# Side-chain swaps in a minibinder against a Pseudomonadota surface antigen protein

The target was a surface antigen domain-containing protein from Pseudomonadota.

Target sequence: MAIAIGGLFGAIAGNQIGQQLDEADRAMAGHSLQQSLETSPVGTASGWTNPDSGNSGQTVPTRTFATSNGTPCREFTTTVNVGGQSQEAYGTACRQADGSWKITN

Starting binder: SDEDDEDLDRMMFWLMEADAENPDEKASIQKQFAYLGNEGNRDAAYELLEESDTPEEFFEKFKELLQ

Backbone model:
């Protein structure tokens, strides 16, 4: 797990949803979030599935904008299926100079 | 409107692609992102999008607009 991905995933992992995910889930979720924010149009879900844990999730970007200083940002919702239950969270992330997305909630 | 939201999203994706493909143009691309971040600029940007068939064409025209 890259440091930039870990930073984004760390913010999610510090909440109730993240505490129910195992290490492999978190790696998949972090990678999927990065890919979704970089490539998914607003309204298009993309996600991950961990067959070993049975857990899964998806991210839907909900708004794309730029700051007046020229930083691209996206609002999104994330749904996680853990232990037979679905949980939803939302966030905002901004694109760093190295191409990674950092949650700025 | 929904059409304007889709157009902004498309322009943002095209600029993100240009940013990844043109590391020597970061200052220009940052100005283009900043231009889109100001609501008063959106009509001009939408017209530029309508005139462009490819991301490369959009990026080059946008660069000319801002020098």
């Amino acid at each position: 797990m890259a440091i930039a991905i870990g930073g984004l995933f760390g913010a999610i992992a510090g909440n109730q949803i993240g505490q129910q995910l195992d290490e492999a889930d978190r790696a998949m979720a972090g990678h999927s979030l990065q890919q979704s924010l970089e490539t998914s149009p607003v309204g298009t879900a993309s996600g991950w599935t961990n067959p070993d844990s049975g857990n899964s999730g998806q991210t839907v970007p909900t708004r794309t904008f730029a700051t007046s200083n020229g930083t691209p940002c996206r609002e999104f919702t994330t749904t996680v299926n853990v232990g037979g239950q679905s949980q939803e969270a939302y966030g905002t992330a901004c694109r760093q100079a190295d191409g990674s997305w950092k949650i700025t909630n | 409107s929904d059409e304007d939201d889709e157009d902004l999203d498309r322009m943002m994706f095209w600029l993100m692609e240009a940013d990844a493909e043109n590391p020597d143009e970061k200052a220009s691309i940052q100005k283009q992102f900043a231009y889109l971040g100001n609501e008063g600029n959106r009509d001009a940007a939408y017209e530029l999008l309508e005139e462009s068939d490819t991301p490369e064409e959009f990026f080059e025209k946008f660069k000319e607009l801002l020098q």

None of these binders was made or tested, so every structure and binding effect is a computed prediction.

1. First came F33L. Predicted call: reduced binding. On the binder's second helix, F33 lay against target G70 and P72, and leucine kept those partners. The smaller side chain may have covered them less well. The starting design remained the running best.

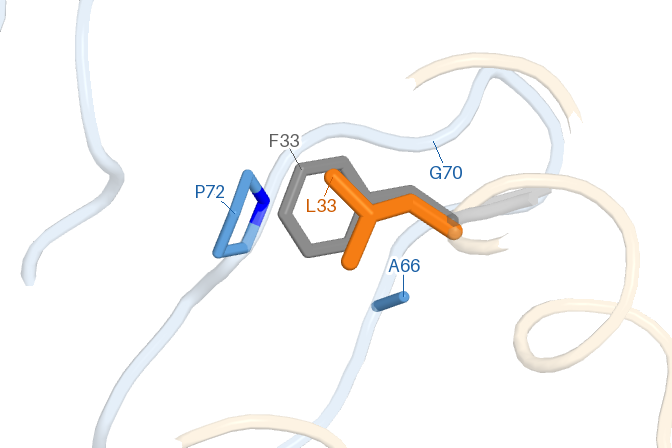
F33L beside target A66, G70 and P72, with the old side chain gray, the new one orange and target residues blue. Each close-up shows one of several predicted models, with close polar atoms joined by dashes; the text goes by what most predictions agree on, which may be fewer bonds.

2. With D53K in the binder, predicted binding stayed about the same. Neither side chain made steady contact with the target from this loop, which probably explains why reversing the charge mattered so little. The swap was not kept.

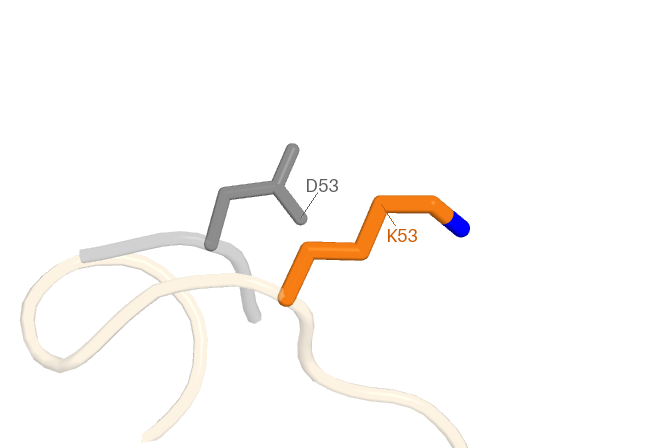
D53K, with no target residue close enough to draw.

3. The verdict on D9Y was a large predicted loss. On the binder's first helix, D9 rested on target V42, hydrogen-bonded to T64 and formed a salt bridge with R74. The mutant had no reliable bound pose, plausibly because a bulky, neutral ring could not replace a compact acid.

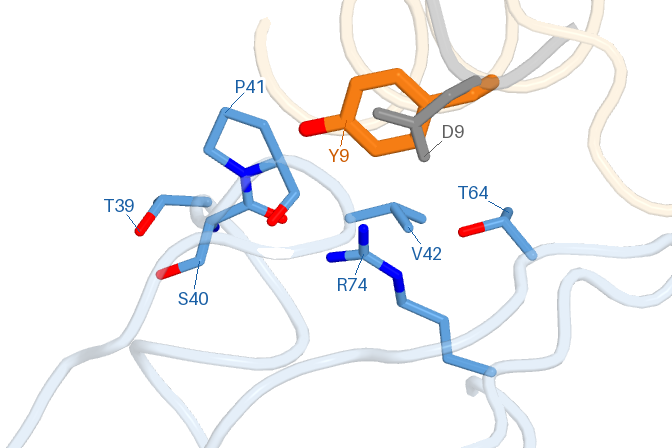
D9Y near target V42, T64 and R74.

4. Next came D19Q. Predicted call: reduced binding. Binder D19, farther along the first helix, formed a salt bridge with target R95. Glutamine only grazed that arginine, suggesting that the negative charge had been useful.

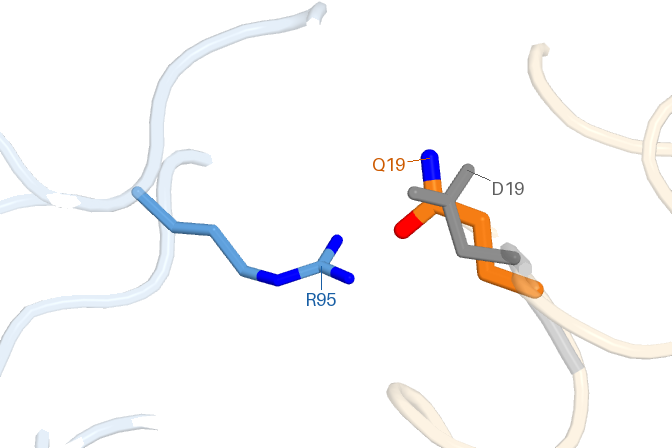
D19Q beside target R95.

5. With D19N+F33W, predicted binding weakened sharply, and no trustworthy pose emerged. Asparagine removed the charge facing target R95, while tryptophan put a larger ring where F33 had met target G70 and P72. Either swap could have been responsible.

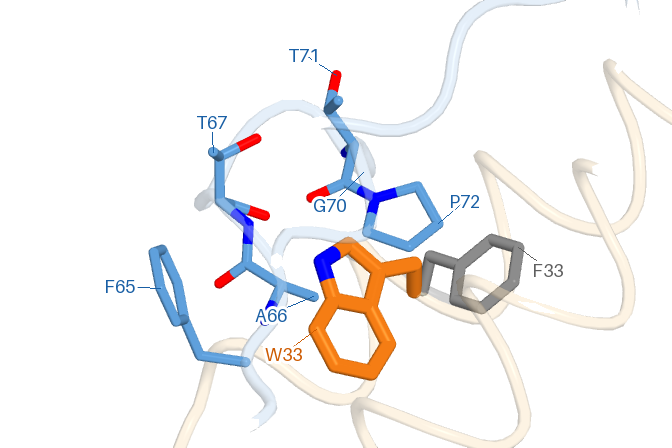
F33W near target A66, G70 and P72, with the mutant laid onto the earlier design's pose.

6. The verdict on D9I+Q30M was a large predicted loss, with the pose uncertain. Isoleucine could not reproduce D9's polar bonds to target T64 and R74. On the second helix, Q30 had touched target G70 and hydrogen-bonded to the backbone of N69, a bond methionine could not donate. The two effects could not be separated.

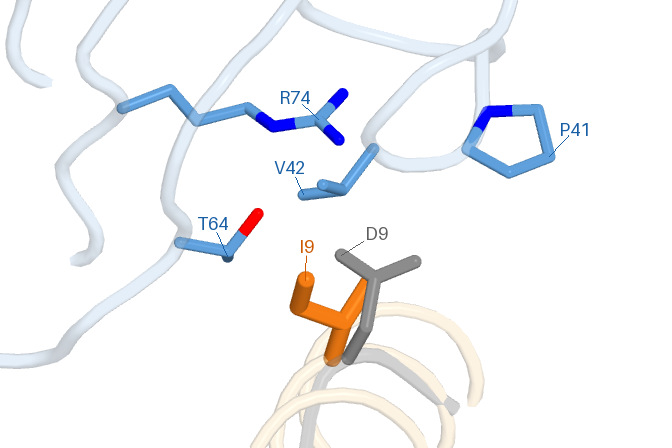
D9I near target V42, T64 and R74, with the mutant laid onto the earlier design's pose.

7. Next came K26I+F33M. Predicted call: greatly reduced binding. On the second helix, K26 had only brushed target A97, while F33 sat on G70 and P72. Losing a charged residue or trading a rigid ring for a flexible chain might have hurt, but without a dependable pose the cause stayed open.

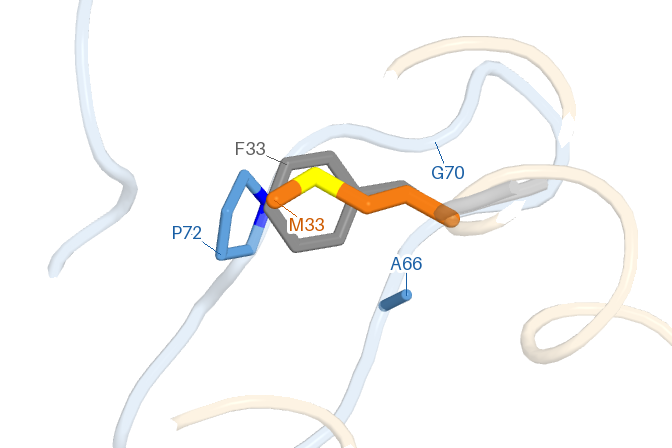
F33M beside target A66, G70 and P72.

8. With R42Q, predicted binding improved, and this mutant became the running best. Binder position 42, on the third helix, had no steady target contact before or after. Elsewhere, binder M12 gained target F65 and binder M16 lost target R95. The neutral D53K had shown those same shifts, so the contacts did not explain the gain.

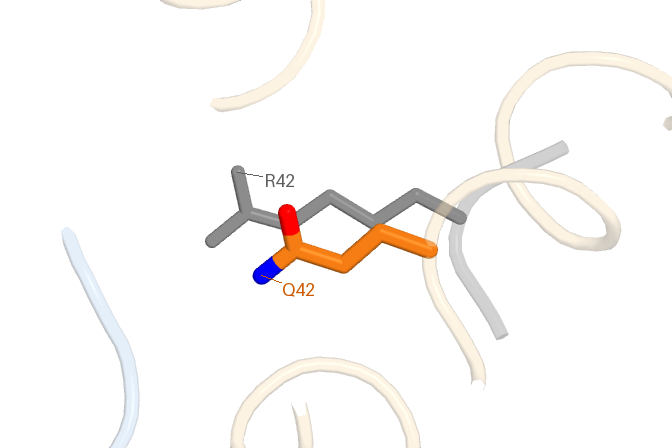
R42Q, with no target residue close enough to draw.

9. The verdict on F33L, now alongside Q42, was a predicted loss. Leucine kept target G70 but lost P72, which binder M16 picked up. As in the first mutant, the smaller side chain seemed to cover this patch less well.

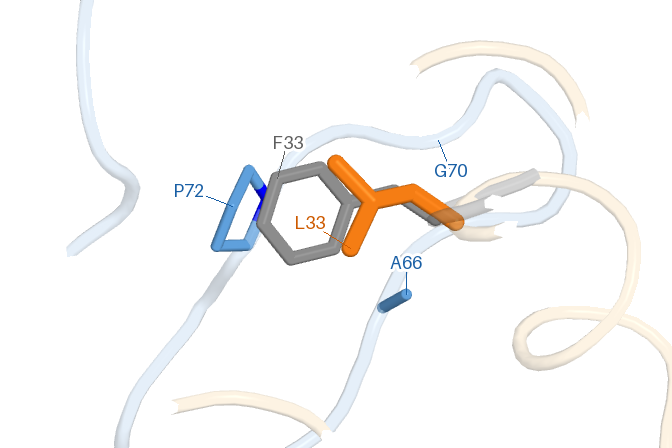
F33L beside target A66, G70 and P72.

10. Next came A20R. Predicted call: little change. Alanine on the first helix had no steady target contact, whereas arginine reached target E38 and formed a salt bridge. It also approached the like charge of target R95, and binder D9 lost a hydrogen bond to the backbone of target V42. These effects may have cancelled, and the swap was not kept.

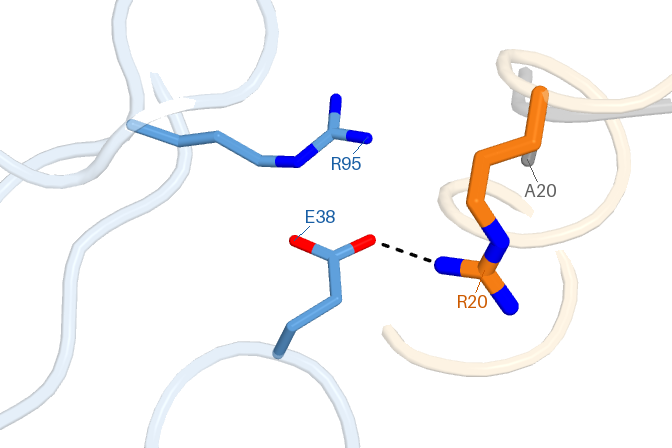
A20R near target E38 and R95.

11. With A34S, predicted binding weakened. On the second helix, A34 nestled against target N69, and serine exchanged that contact for a hydrogen bond to the backbone of S68. The bond perhaps failed to repay the lost packing and the cost of pulling a hydroxyl away from water.

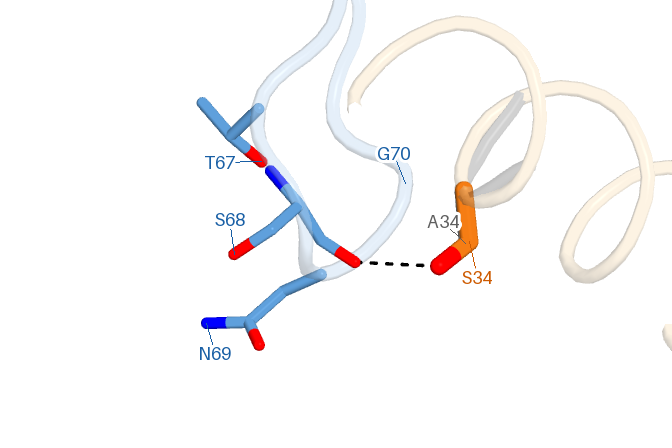
A34S beside target S68, N69 and G70.

12. The verdict on M16L was a large predicted loss. On the first helix, M16 leaned on target W101, and leucine kept that contact while adding P72. However, binder M12 lost P72, and binder D9 lost both its salt bridge to target R74 and its bond to the V42 backbone. Branched leucine may have shifted the helix where flexible methionine had fitted.

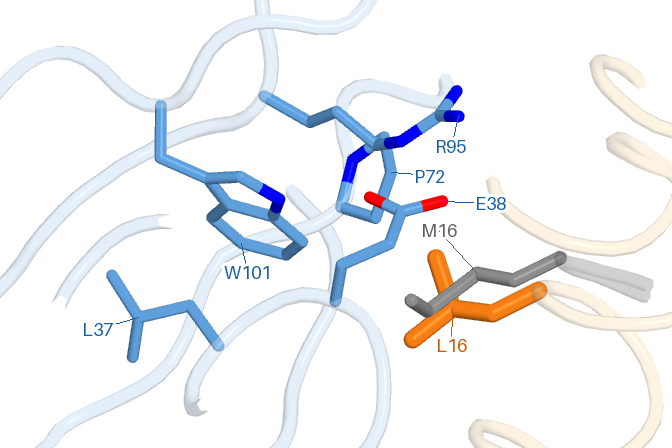
M16L near target P72, R95 and W101.

13. Next came D9S+F33Q. Predicted call: greatly reduced binding, with no credible pose. Serine lacked the charge that had paired D9 with target R74, and glutamine put a polar group where F33 had covered target G70 and P72. Both were plausible causes.

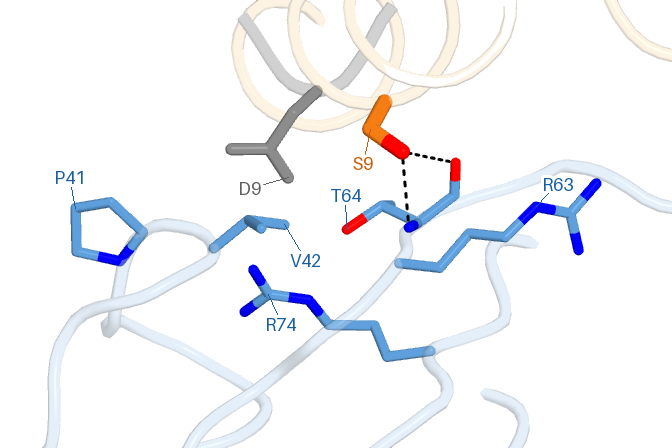
D9S near target V42, T64 and R74.

14. With D9Y added to the running best, predicted binding fell steeply and the pose was again unresolved. Here D9 had bonded to target T64, R74 and the V42 backbone. The repeat result suggested that tyrosine suited this polar site poorly in either background.

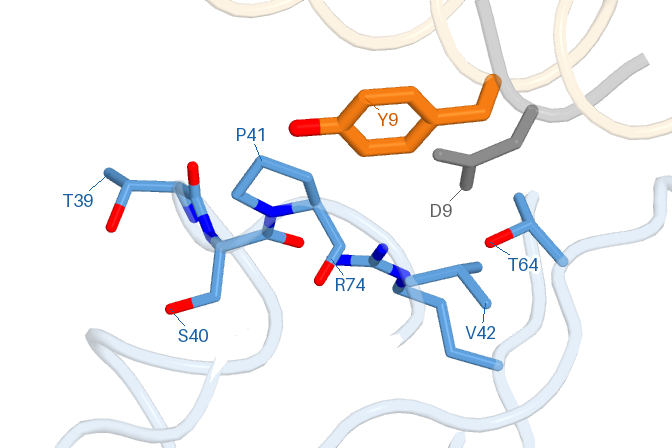
D9Y near target V42, T64 and R74.

15. The verdict on F13T+N38Y was a large predicted loss, without a reliable pose. On the first helix, F13 had spread across target T39, S40, P41 and R74, while N38, in a binder loop, only skimmed target S68. Small, polar threonine probably gave up useful packing, though the tyrosine could also have contributed.

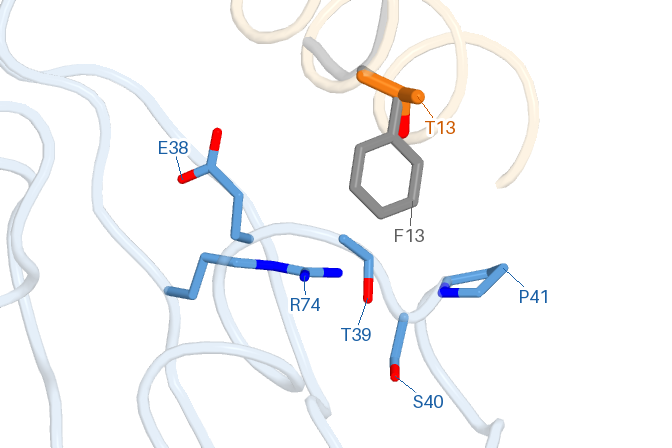
F13T near target T39, S40, P41 and R74, with the mutant laid onto the earlier design's pose.

16. Next came A34L. Predicted call: reduced binding. Leucine kept alanine's contact with target N69 and added G70, so touching more of the target did not help. Together with A34S, this suggested a close fit that favored a small, nonpolar side chain.

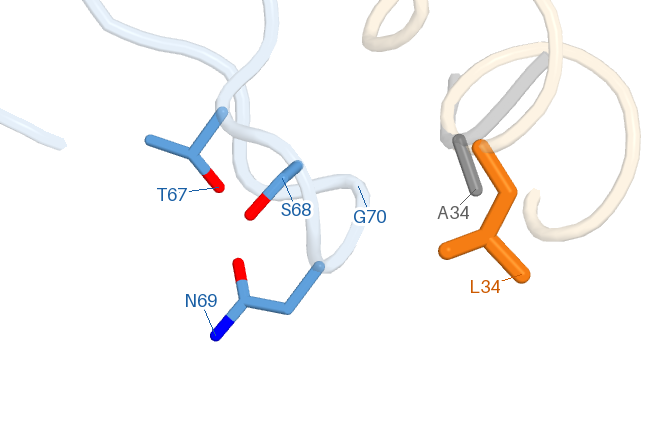
A34L beside target S68, N69 and G70.

17. With M12I+F33L, predicted binding improved, and the pair joined Q42 in the running best. On the first helix, isoleucine kept methionine's contacts with target T64, F65, A66 and P72, while L33 kept G70 and P72. Binder M16 gained target P72 and R95, although binder D19 lost its salt bridge. Since F33L alone had lost twice, I12 probably helped, perhaps by seating a stiffer side chain on the target strand. M12I was never tried alone, so the gain might have needed both swaps.

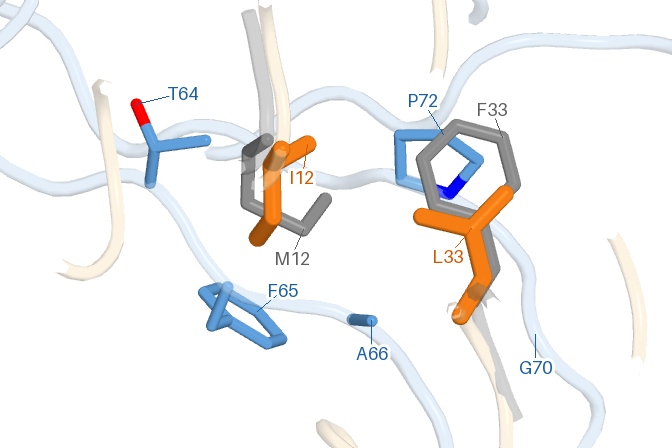
M12I+F33L near target T64, F65, A66, G70 and P72.

18. The verdict on D9N was a predicted loss. Asparagine still touched target V42 and T64 and hydrogen-bonded to T64, but the R74 salt bridge and the bond to the V42 backbone disappeared. Because the two side chains are nearly the same size, this pointed to the charged carboxylate itself as important.

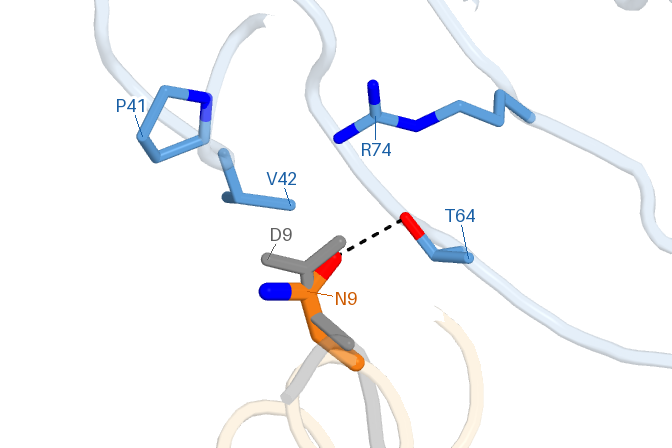
D9N beside target V42, T64 and R74.

19. Next came F13L. Predicted call: enhanced binding, making this the running best. Leucine held on to target T39 and P41 while giving up S40 and R74, and binder D19 regained its salt bridge with target R95. A more compact, still hydrophobic side chain may have let the first helix settle more comfortably.

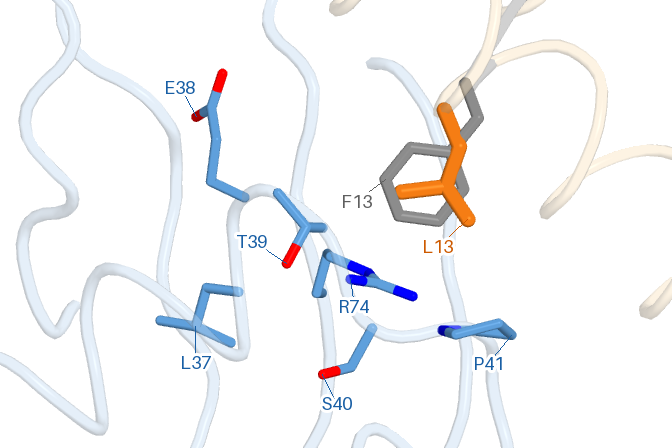
F13L near target T39, S40, P41 and R74.

The best design overall carried M12I+F13L+F33L+R42Q. It was predicted to bind far better than the start, with a confidently modelled interface.

Final binder: SDEDDEDLDRMILWLMEADAENPDEKASIQKQLAYLGNEGNQDAAYELLEESDTPEEFFEKFKELLQ

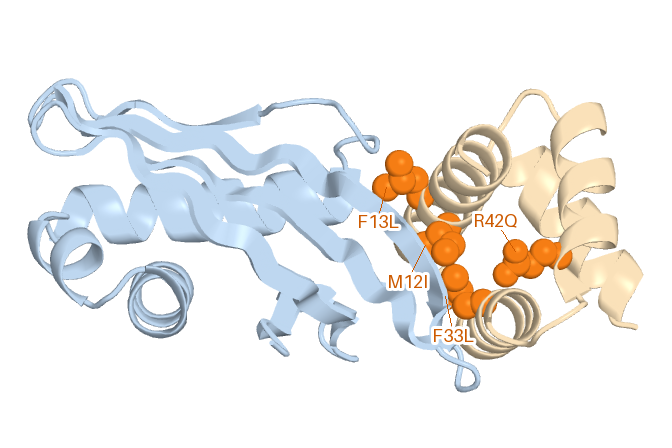
The final complex, with the target pale blue, the binder pale orange and the side chains that differ from the start as orange spheres.

For this target, the predictions favored a first helix with a hydrophobic face flanked by acids. Binder D9 bonded to target T64, R74 and the V42 backbone, and every mutant that replaced it fared worse. Binder D19 paired with target R95 and was preferred to glutamine, though one improved design lacked that bridge. Between them, the favored set was I12 on target T64, F65 and A66, L13 on target T39 and P41, and flexible M16 on target P72, R95 and W101.

On the second helix, the predictions favored a hydrophobic residue at binder position 33 over target G70 and P72, with leucine succeeding only alongside I12. Little A34 suited target N69. Binder Q30 bonded to the N69 backbone, although its value was never isolated. Away from the interface, binder Q42 was favored for reasons the contacts did not reveal.

The predictions argued against neutralizing binder position 9 or 19, putting leucine at 16, or putting serine or leucine at 34. Extra contacts alone were a poor guide, since a new salt bridge at position 20 brought no predicted gain, while a smaller side chain at 13 did.